The target is a bacterial Ig-like domain-containing protein from Nocardia.

Target sequence: MRLAHGPTGVHDGVPIGYSRDREGAATAAVNTVQALTQAGQGRITMDAVQGALLARDPGPHLRSSMQIGRDRPSGLEVVNLVPAAVSVTAFTPSSARVMVWTVAVSRAAITEGAPVSIVTAWATNTVELVWERGDWKTKDAIGTVGPSPDQVVAPGADSPLTQPLQAGYYTVYVN

Starting minibinder: DEVLIGEFLDLLAKIHEELRPPVEKVVKKYGDRVKPIIIPLKIRKKGNKFYVKARIYFLIRAESGREFTKIVDVPFIITN

The two are predicted to dock like this:
């Protein structure tokens, strides 16, 4: 699926090529958070993410995230992130700051043959981008847990928050 | 209260682990007719520790086909 503001290509399995505007920066930031999360699960290599998405001189939080992702053992859970909101909080043609609010849906079997347990948790990642090598590259990124919606509603079995999600854009309840 | 993506993934994994005993107790009773859904209602990071209050929603289908929800709240501390 192609979006109006990117990606236009792929490098080592990682989408690249975002327009030099607020929308391209927002899309690149979401892709960064997704890619780092995939690399942290061992689904792609951190080297692929670094080559595709990261600036040449990464900031201190990103350097730490890269090391933790490389060292992290594969877990039994499968985590999918659903972007709930994206805000470009600063923008120039050469740099951008994007806040990405996500809900993580983490699925794990409790015991062999048992139903899958689901953990849902919200986080916000602030992504600093620079225009480098003809694309938006991530200079630094750091997150916080939450915020969670004010009212917690028990999700149904068919809720988007409890089902495996496919690639693409998602709609999530925001309270 | 800053968290790196890898630390967040570790937190999720440890929430699954910490809640395994109370989840297993209910799953033993209902088998594949229960779907445990865990929502951390509060997470507070201090240093290398996370202070968590989690709610488990057990979505249960009775053998009669009736559906109901059992709720269990569990506070715990995770060291990352």
């Amino acid at each position: 699926m192609r979006l109006a503001h990117g990606p236009t290509g792929v490098h080592d399995g990682v989408p690249i090529g975002y327009s030099r505007d607020r929308e391209g920066a927002a899309t690149a930031a979401v892709n960064t958070v997704q890619a780092l999360t995939q690399a942290g699960q061992g689904r792609i290599t951190m080297d692929a993410v670094q080559g595709a998405l990261l600036a040449r001189d990464p900031g201190p939080h990103l350097r730490s995230s890269m090391q933790i992702g490389r060292d992290r053992p594969s877990g039994l859970e499968v985590v999918n992130l659903v972007p709930a909101a994206v805000s470009v909080t600063a923008f120039t043609p050469s740099s951008a700051r994007v806040m990405v609010w996500t809900v993580a849906v983490s699925r794990a079997a409790i015991t062999e043959g048992a139903p899958v347990s689901i953990v849902t948790a919200w986080a916000t990642n602030t992504v600093e981008l620079v225009w480098e090598r003809g694309d938006w590259k991530t200079k630094d990124a750091i997150g916080t847990v939450g915020p969670s919606p004010d009212q917690v509603v028990a999700p149904g079995a068919d809720s988007p928050l409890t089902q495996p999600l496919q690639a693409g854009y998602y709609t999530v309840y925001v309270n | 209260d800053e968290v790196l993506i890898g630390e967040f993934l570790d937190l999720l994994a440890k929430i699954h682990e910490e809640l395994r005993p109370p989840v297993e107790k209910v799953v033993k009773k209902y088998g594949d007719r229960v779907k445990p859904i865990i929502i951390p209602l509060k997470i507070r990071k201090k240093g290398n520790k996370f202070y968590v209050k989690a709610r488990i929603y057990f979505l249960i289908r009775a053998e009669s086909g009736r559906e109901f929800t059992k709720i269990v709240d569990v506070p715990f501390i995770i060291t990352n």

All structures and binding outcomes here are computed predictions, not laboratory measurements.

Do phenylalanine in place of the binder's Ile5 and tyrosine in place of Gly6 make it a weaker binder?

Prediction: Not weaker; stronger, in fact. In the binder's first helix, Phe5 keeps Ile5's contacts with target Leu36 and Thr37 and adds Leu81. Gly6 only grazed the target, whereas Tyr6 lies against its Gly40, Met46 and Ile68 and hydrogen-bonds to its Leu36 backbone. The rings probably fill vacant space, and both changes are carried forward.

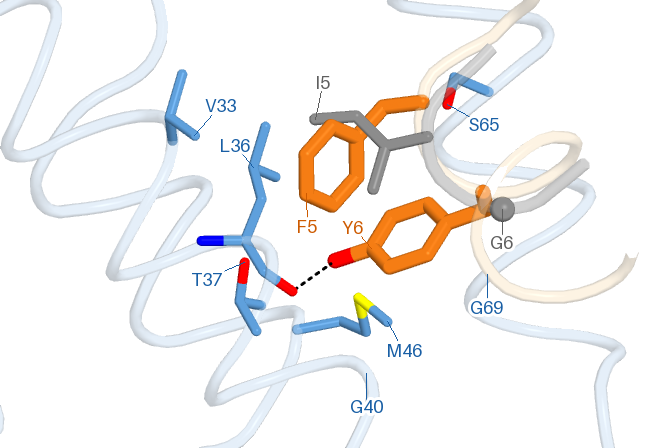
Phe5 and Tyr6 near target Leu36, Thr37 and Met46, with old side chains gray, new ones orange and target residues blue. The close-ups each come from a single predicted structure, whose polar contacts are dashed; the text follows the consensus of the predictions, so the two can differ.

Is the variant with valine in place of Phe8, phenylalanine in place of Leu9 and methionine in place of Lys35 an improvement over the best design so far?

Prediction: No, it's a large step backward. Phe8 covered target Ala104, Ala121, Ala123 and Val145; valine reaches only Ala123. Phe9 and the loop residue Met35 gain contacts, but these apparently cannot make up for uncovering that hydrophobic patch.

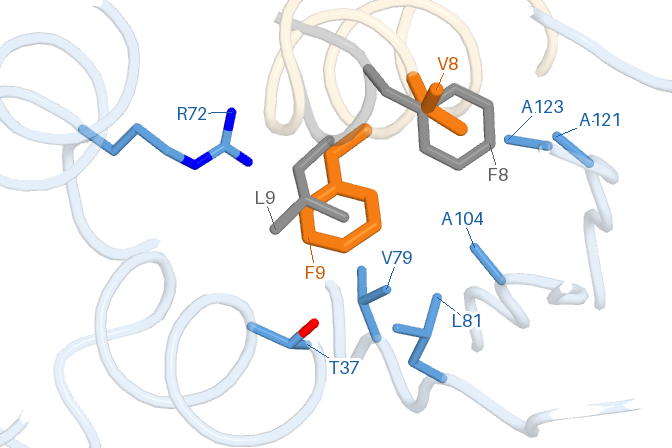
Valine replacing Phe8 and phenylalanine replacing Leu9, near target Val79, Ala104 and Ala123.

Do glutamine in place of Phe8 and phenylalanine in place of Leu12 weaken the interaction?

Prediction: Yes, greatly. Gln8 hydrogen-bonds to target Asn125 but retains only Ala123 of the patch. Phe12 moves from leucine's contact with target Ser106 onto Ala104 and Ala121, yet a ring supplied from the next helical turn seems a poor substitute.

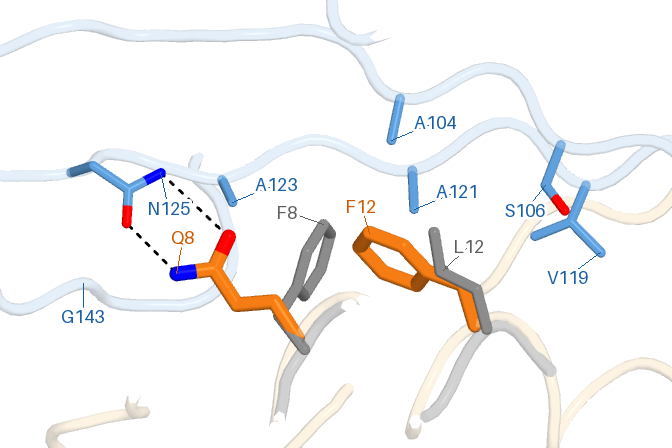
Glutamine replacing Phe8 and phenylalanine replacing Leu12, near target Ala104, Ala121 and Asn125.

Do serine in place of Phe8 and lysine in place of Leu12 do anything to binding?

Prediction: Yes, they weaken it severely. The variant cannot be placed reliably, so its contacts are unknown. Trading hydrophobic side chains for a small polar one and a charged one plausibly spoils this face of the helix.

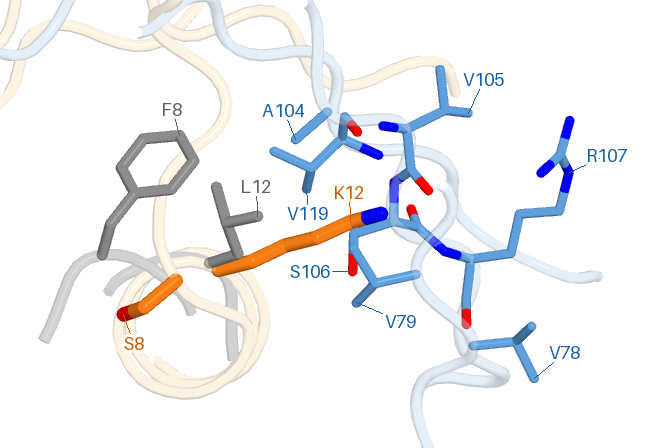
Serine replacing Phe8 and lysine replacing Leu12, laid onto the earlier design's pose near target Ala104 and Ser106.

Might isoleucine in place of Val3 and asparagine in place of Asp10 make this a weaker binder?

Prediction: No, a stronger one. In the binder's opening loop, Ile3 keeps valine's backbone hydrogen bond to target Gly143 and also nestles against the strand from Gly143 to Val145. Asn10 turns a salt bridge with target Arg72 into a hydrogen bond. Either change could be responsible, and both are kept.

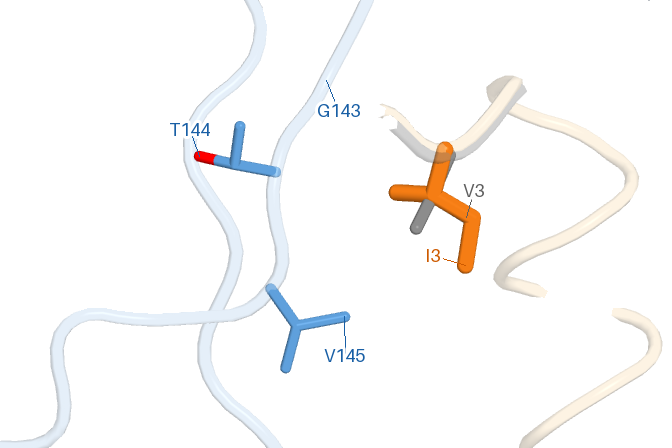
Isoleucine replacing Val3, beside target Gly143, Thr144 and Val145.

Do phenylalanine in place of Leu9 and isoleucine in place of Thr69 improve on the best design so far?

Prediction: No, they are a step backward. Phe9 adds target Thr37 and Val79 to leucine's contact with Arg72, while binder position 69, in the third strand, makes no lasting contact either way. Binder His16 loses a hydrogen bond to target Ser117, but the contacts do not reveal which change is costly.

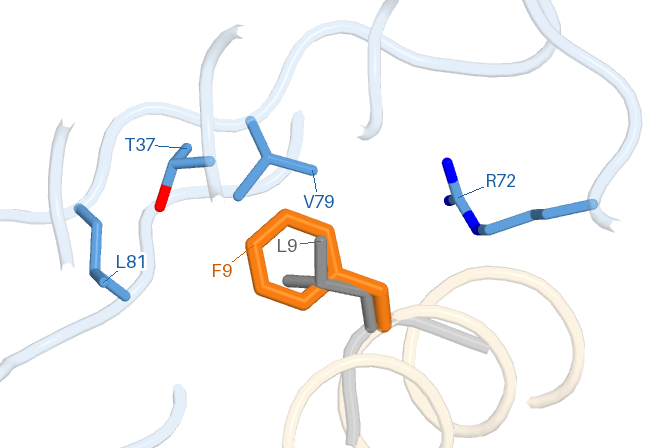
Phenylalanine replacing Leu9, near target Thr37, Arg72 and Val79.

Do phenylalanine in place of Leu9, lysine in place of His16 and threonine in place of Ile38 weaken the interaction?

Prediction: No, the interaction tightens. Phe9 leaves target Arg72 for Thr37, Val79 and Leu81, a more hydrophobic setting that suits a ring. Lys16 sheds most of histidine's contacts but still hydrogen-bonds to target Ser106 and now touches Ile110.

Thr38 rests against target Ile118 without isoleucine's backbone bonds to Ile118 and Thr120. Binder Ile37 and Ile39 now do the pairing, suggesting that the first strand has shifted register. All three changes are carried forward, and Phe9's earlier showings caution against crediting it alone.

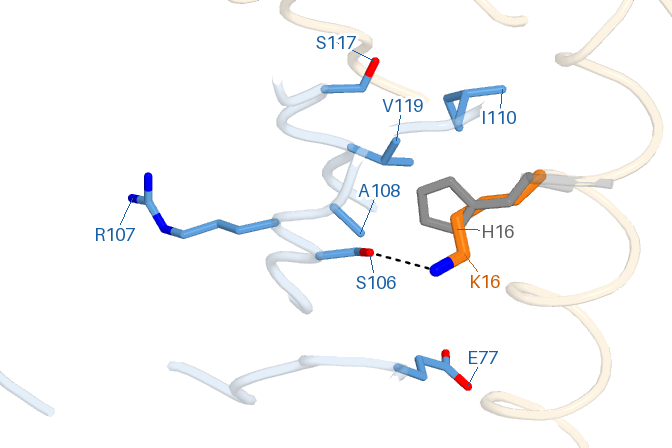
Lysine replacing His16, near target Ser106, Ile110 and Ser117.

Do glutamate in place of Lys16 and asparagine in place of Thr38 affect binding at all?

Prediction: Not really, they're neutral. Glu16 keeps the hydrogen bond to target Ser106 but loses Ile110, and Asn38 only brushes target Ile118. Charge at binder position 16 therefore seems to matter little. Lys16 and Thr38 stay.

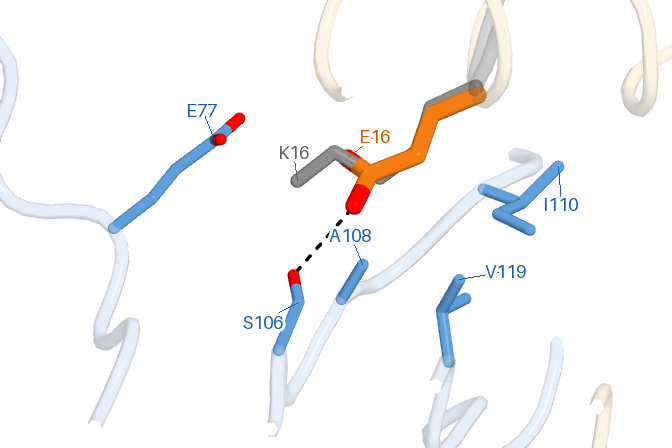
Glutamate replacing Lys16, near target Glu77, Ser106 and Ile110.

Would leucine in place of Ile37 and phenylalanine in place of Ile39 make this a weaker binder?

Prediction: Yes, a much weaker one. Leu37 loses contact with target Pro115 and Ser117, along with the backbone bond to Val116. Phe39 keeps its pairing and adds target Ile110 and Ser117. Isoleucine's branching near the backbone favors strands, so replacing both may unsettle this edge.

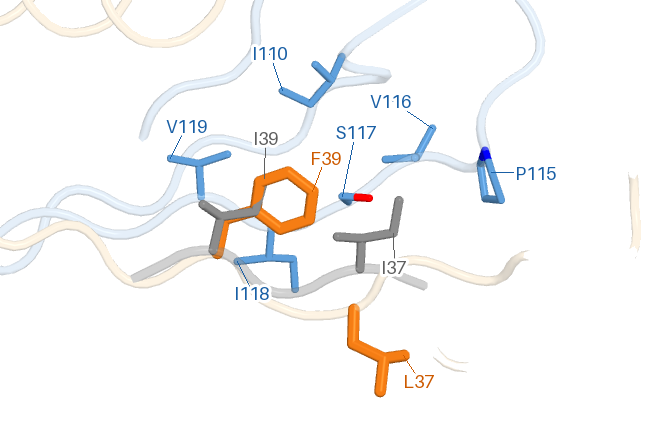
Leucine replacing Ile37 and phenylalanine replacing Ile39, along target Pro115 to Val119.

Is the variant with methionine in place of Leu4 and alanine in place of Ile43 an improvement?

Prediction: No, it's a step backward. Met4, in the opening loop, trades target Ser65 for Ile142. Ala43, in the first strand, hardly reaches target Val145, which isoleucine covered. Binder Phe8 also loses Ala123 and Val145, so the hydrophobic cluster may be loosening.

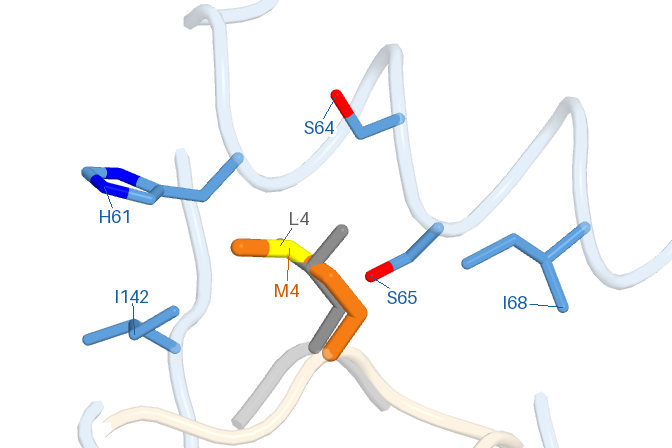
Methionine replacing Leu4, near target His61, Ser65 and Ile142.

Do tyrosine in place of Ile37 and leucine in place of Phe50 weaken the interaction?

Prediction: Yes, they weaken it. Tyr37 preserves isoleucine's contacts and backbone bonds, while Leu50, in the second strand, loses a faint contact with target Val145. These small differences hardly explain the decline, though Phe50 might support the binder's own fold.

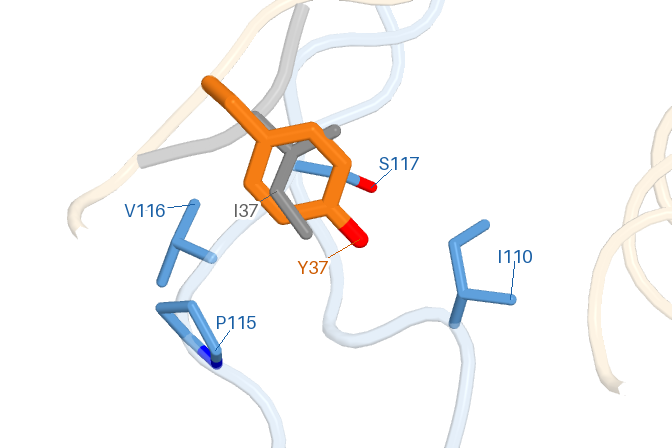
Tyrosine replacing Ile37, beside target Pro115, Val116 and Ser117.

Do aspartate in place of Glu2 and arginine in place of Phe50 do anything to binding?

Prediction: Yes, they weaken it sharply. The shorter Asp2 only skims target Ile142, where glutamate rested, and binder Ile3 loses its packing against target Gly143 and Thr144. Arg50 makes no lasting contact, and its charge may disturb the fold.

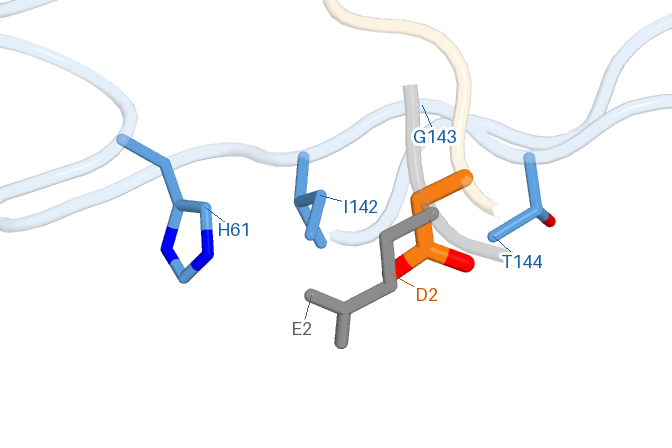
Aspartate replacing Glu2, near target Ile142, Gly143 and Thr144.

Might tryptophan in place of Ile3 and phenylalanine in place of Ile37 make this a weaker binder?

Prediction: Yes, far weaker. Both retain the old contacts, and Trp3 adds target Ala123. However, binder Phe8 loses Ala123, and binder Leu4 and Tyr6 lose contacts with target Ser65. The bulky tryptophan may crowd its neighbors, although Phe37 could share the blame.

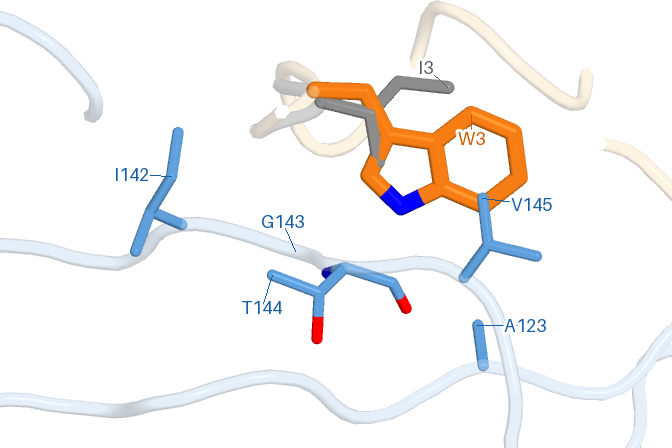
Tryptophan replacing Ile3, near target Ala123, Gly143 and Val145.

Do isoleucine in place of Phe8 and asparagine in place of Pro40 improve on the best design so far?

Prediction: No, they set it back. Asn40, in the first strand, hydrogen-bonds to target Thr120, which proline only grazed. Ile8 has no stable hold on the patch Phe8 covered, suggesting that hydrophobicity without the ring's reach is insufficient.

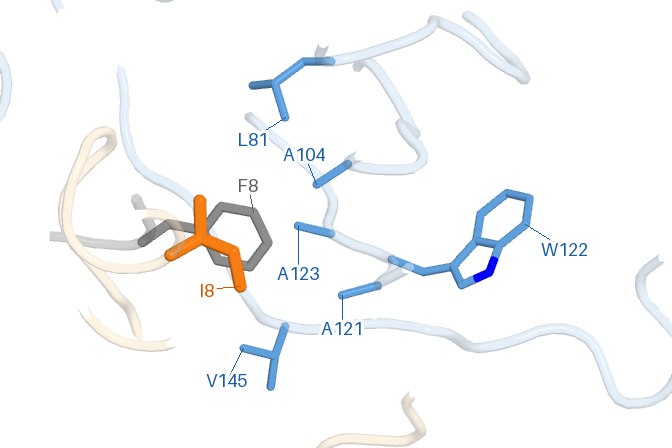
Isoleucine replacing Phe8, near target Ala104, Ala121, Ala123 and Val145.

Do asparagine in place of Glu2 and alanine in place of Tyr6 weaken the interaction?

Prediction: Yes, they do. Asn2 still touches target Ile142. Ala6 keeps target Ser65 and Ile68 but loses Gly40, Met46, Gly69 and the hydrogen bond to Leu36, making the missing ring the likelier cause.

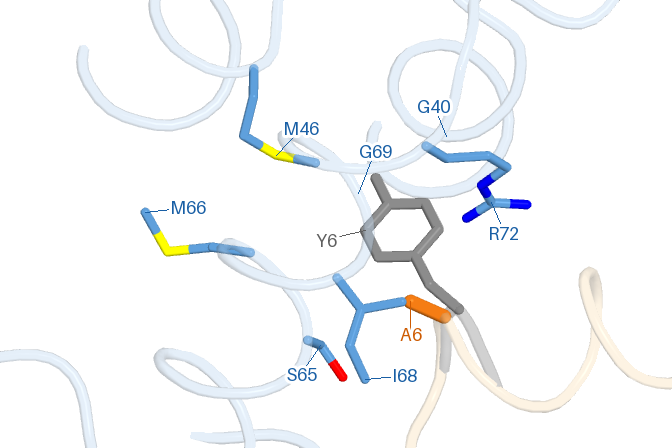
Alanine replacing Tyr6, near target Gly40, Met46, Ser65 and Ile68.

The best design overall carries Ile3, Phe5, Tyr6, Phe9, Asn10, Lys16 and Thr38. It is predicted to bind far better than the starting design, with a confidently modelled interface.

Final sequence: DEILFYEFFNLLAKIKEELRPPVEKVVKKYGDRVKPITIPLKIRKKGNKFYVKARIYFLIRAESGREFTKIVDVPFIITN

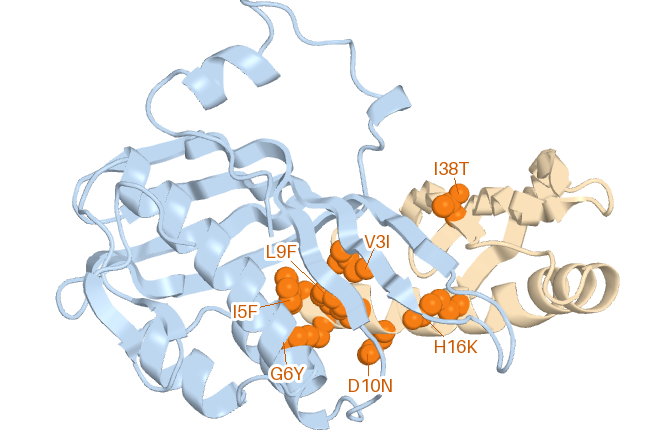
The final complex, with the target pale blue, the binder pale orange and side chains that differ from the start as orange spheres.

What does this target want from a binder?

The predictions favor an aromatic face on the binder's first helix. Phe8 covers the target's alanine-rich patch, and every variant replacing it fares worse. Phe5 and Tyr6 fit against the target's helices, while Phe9 reaches its Val79 and Leu81, though that change succeeds only alongside Lys16 and Thr38.

They also favor backbone pairing with the target's strands, through medium-sized, branched side chains: binder Ile3 at target Gly143, and binder Ile37 and Ile39 along target Val116 to Thr120. Binder position 16 appears to accept either charge while hydrogen-bonding to target Ser106.

The changes to avoid are smaller or polar residues at binder positions 6 and 8, great bulk at 3, and replacing Ile37, Ile43 or Phe50. Because changes always came in groups, each of these preferences remains an inference.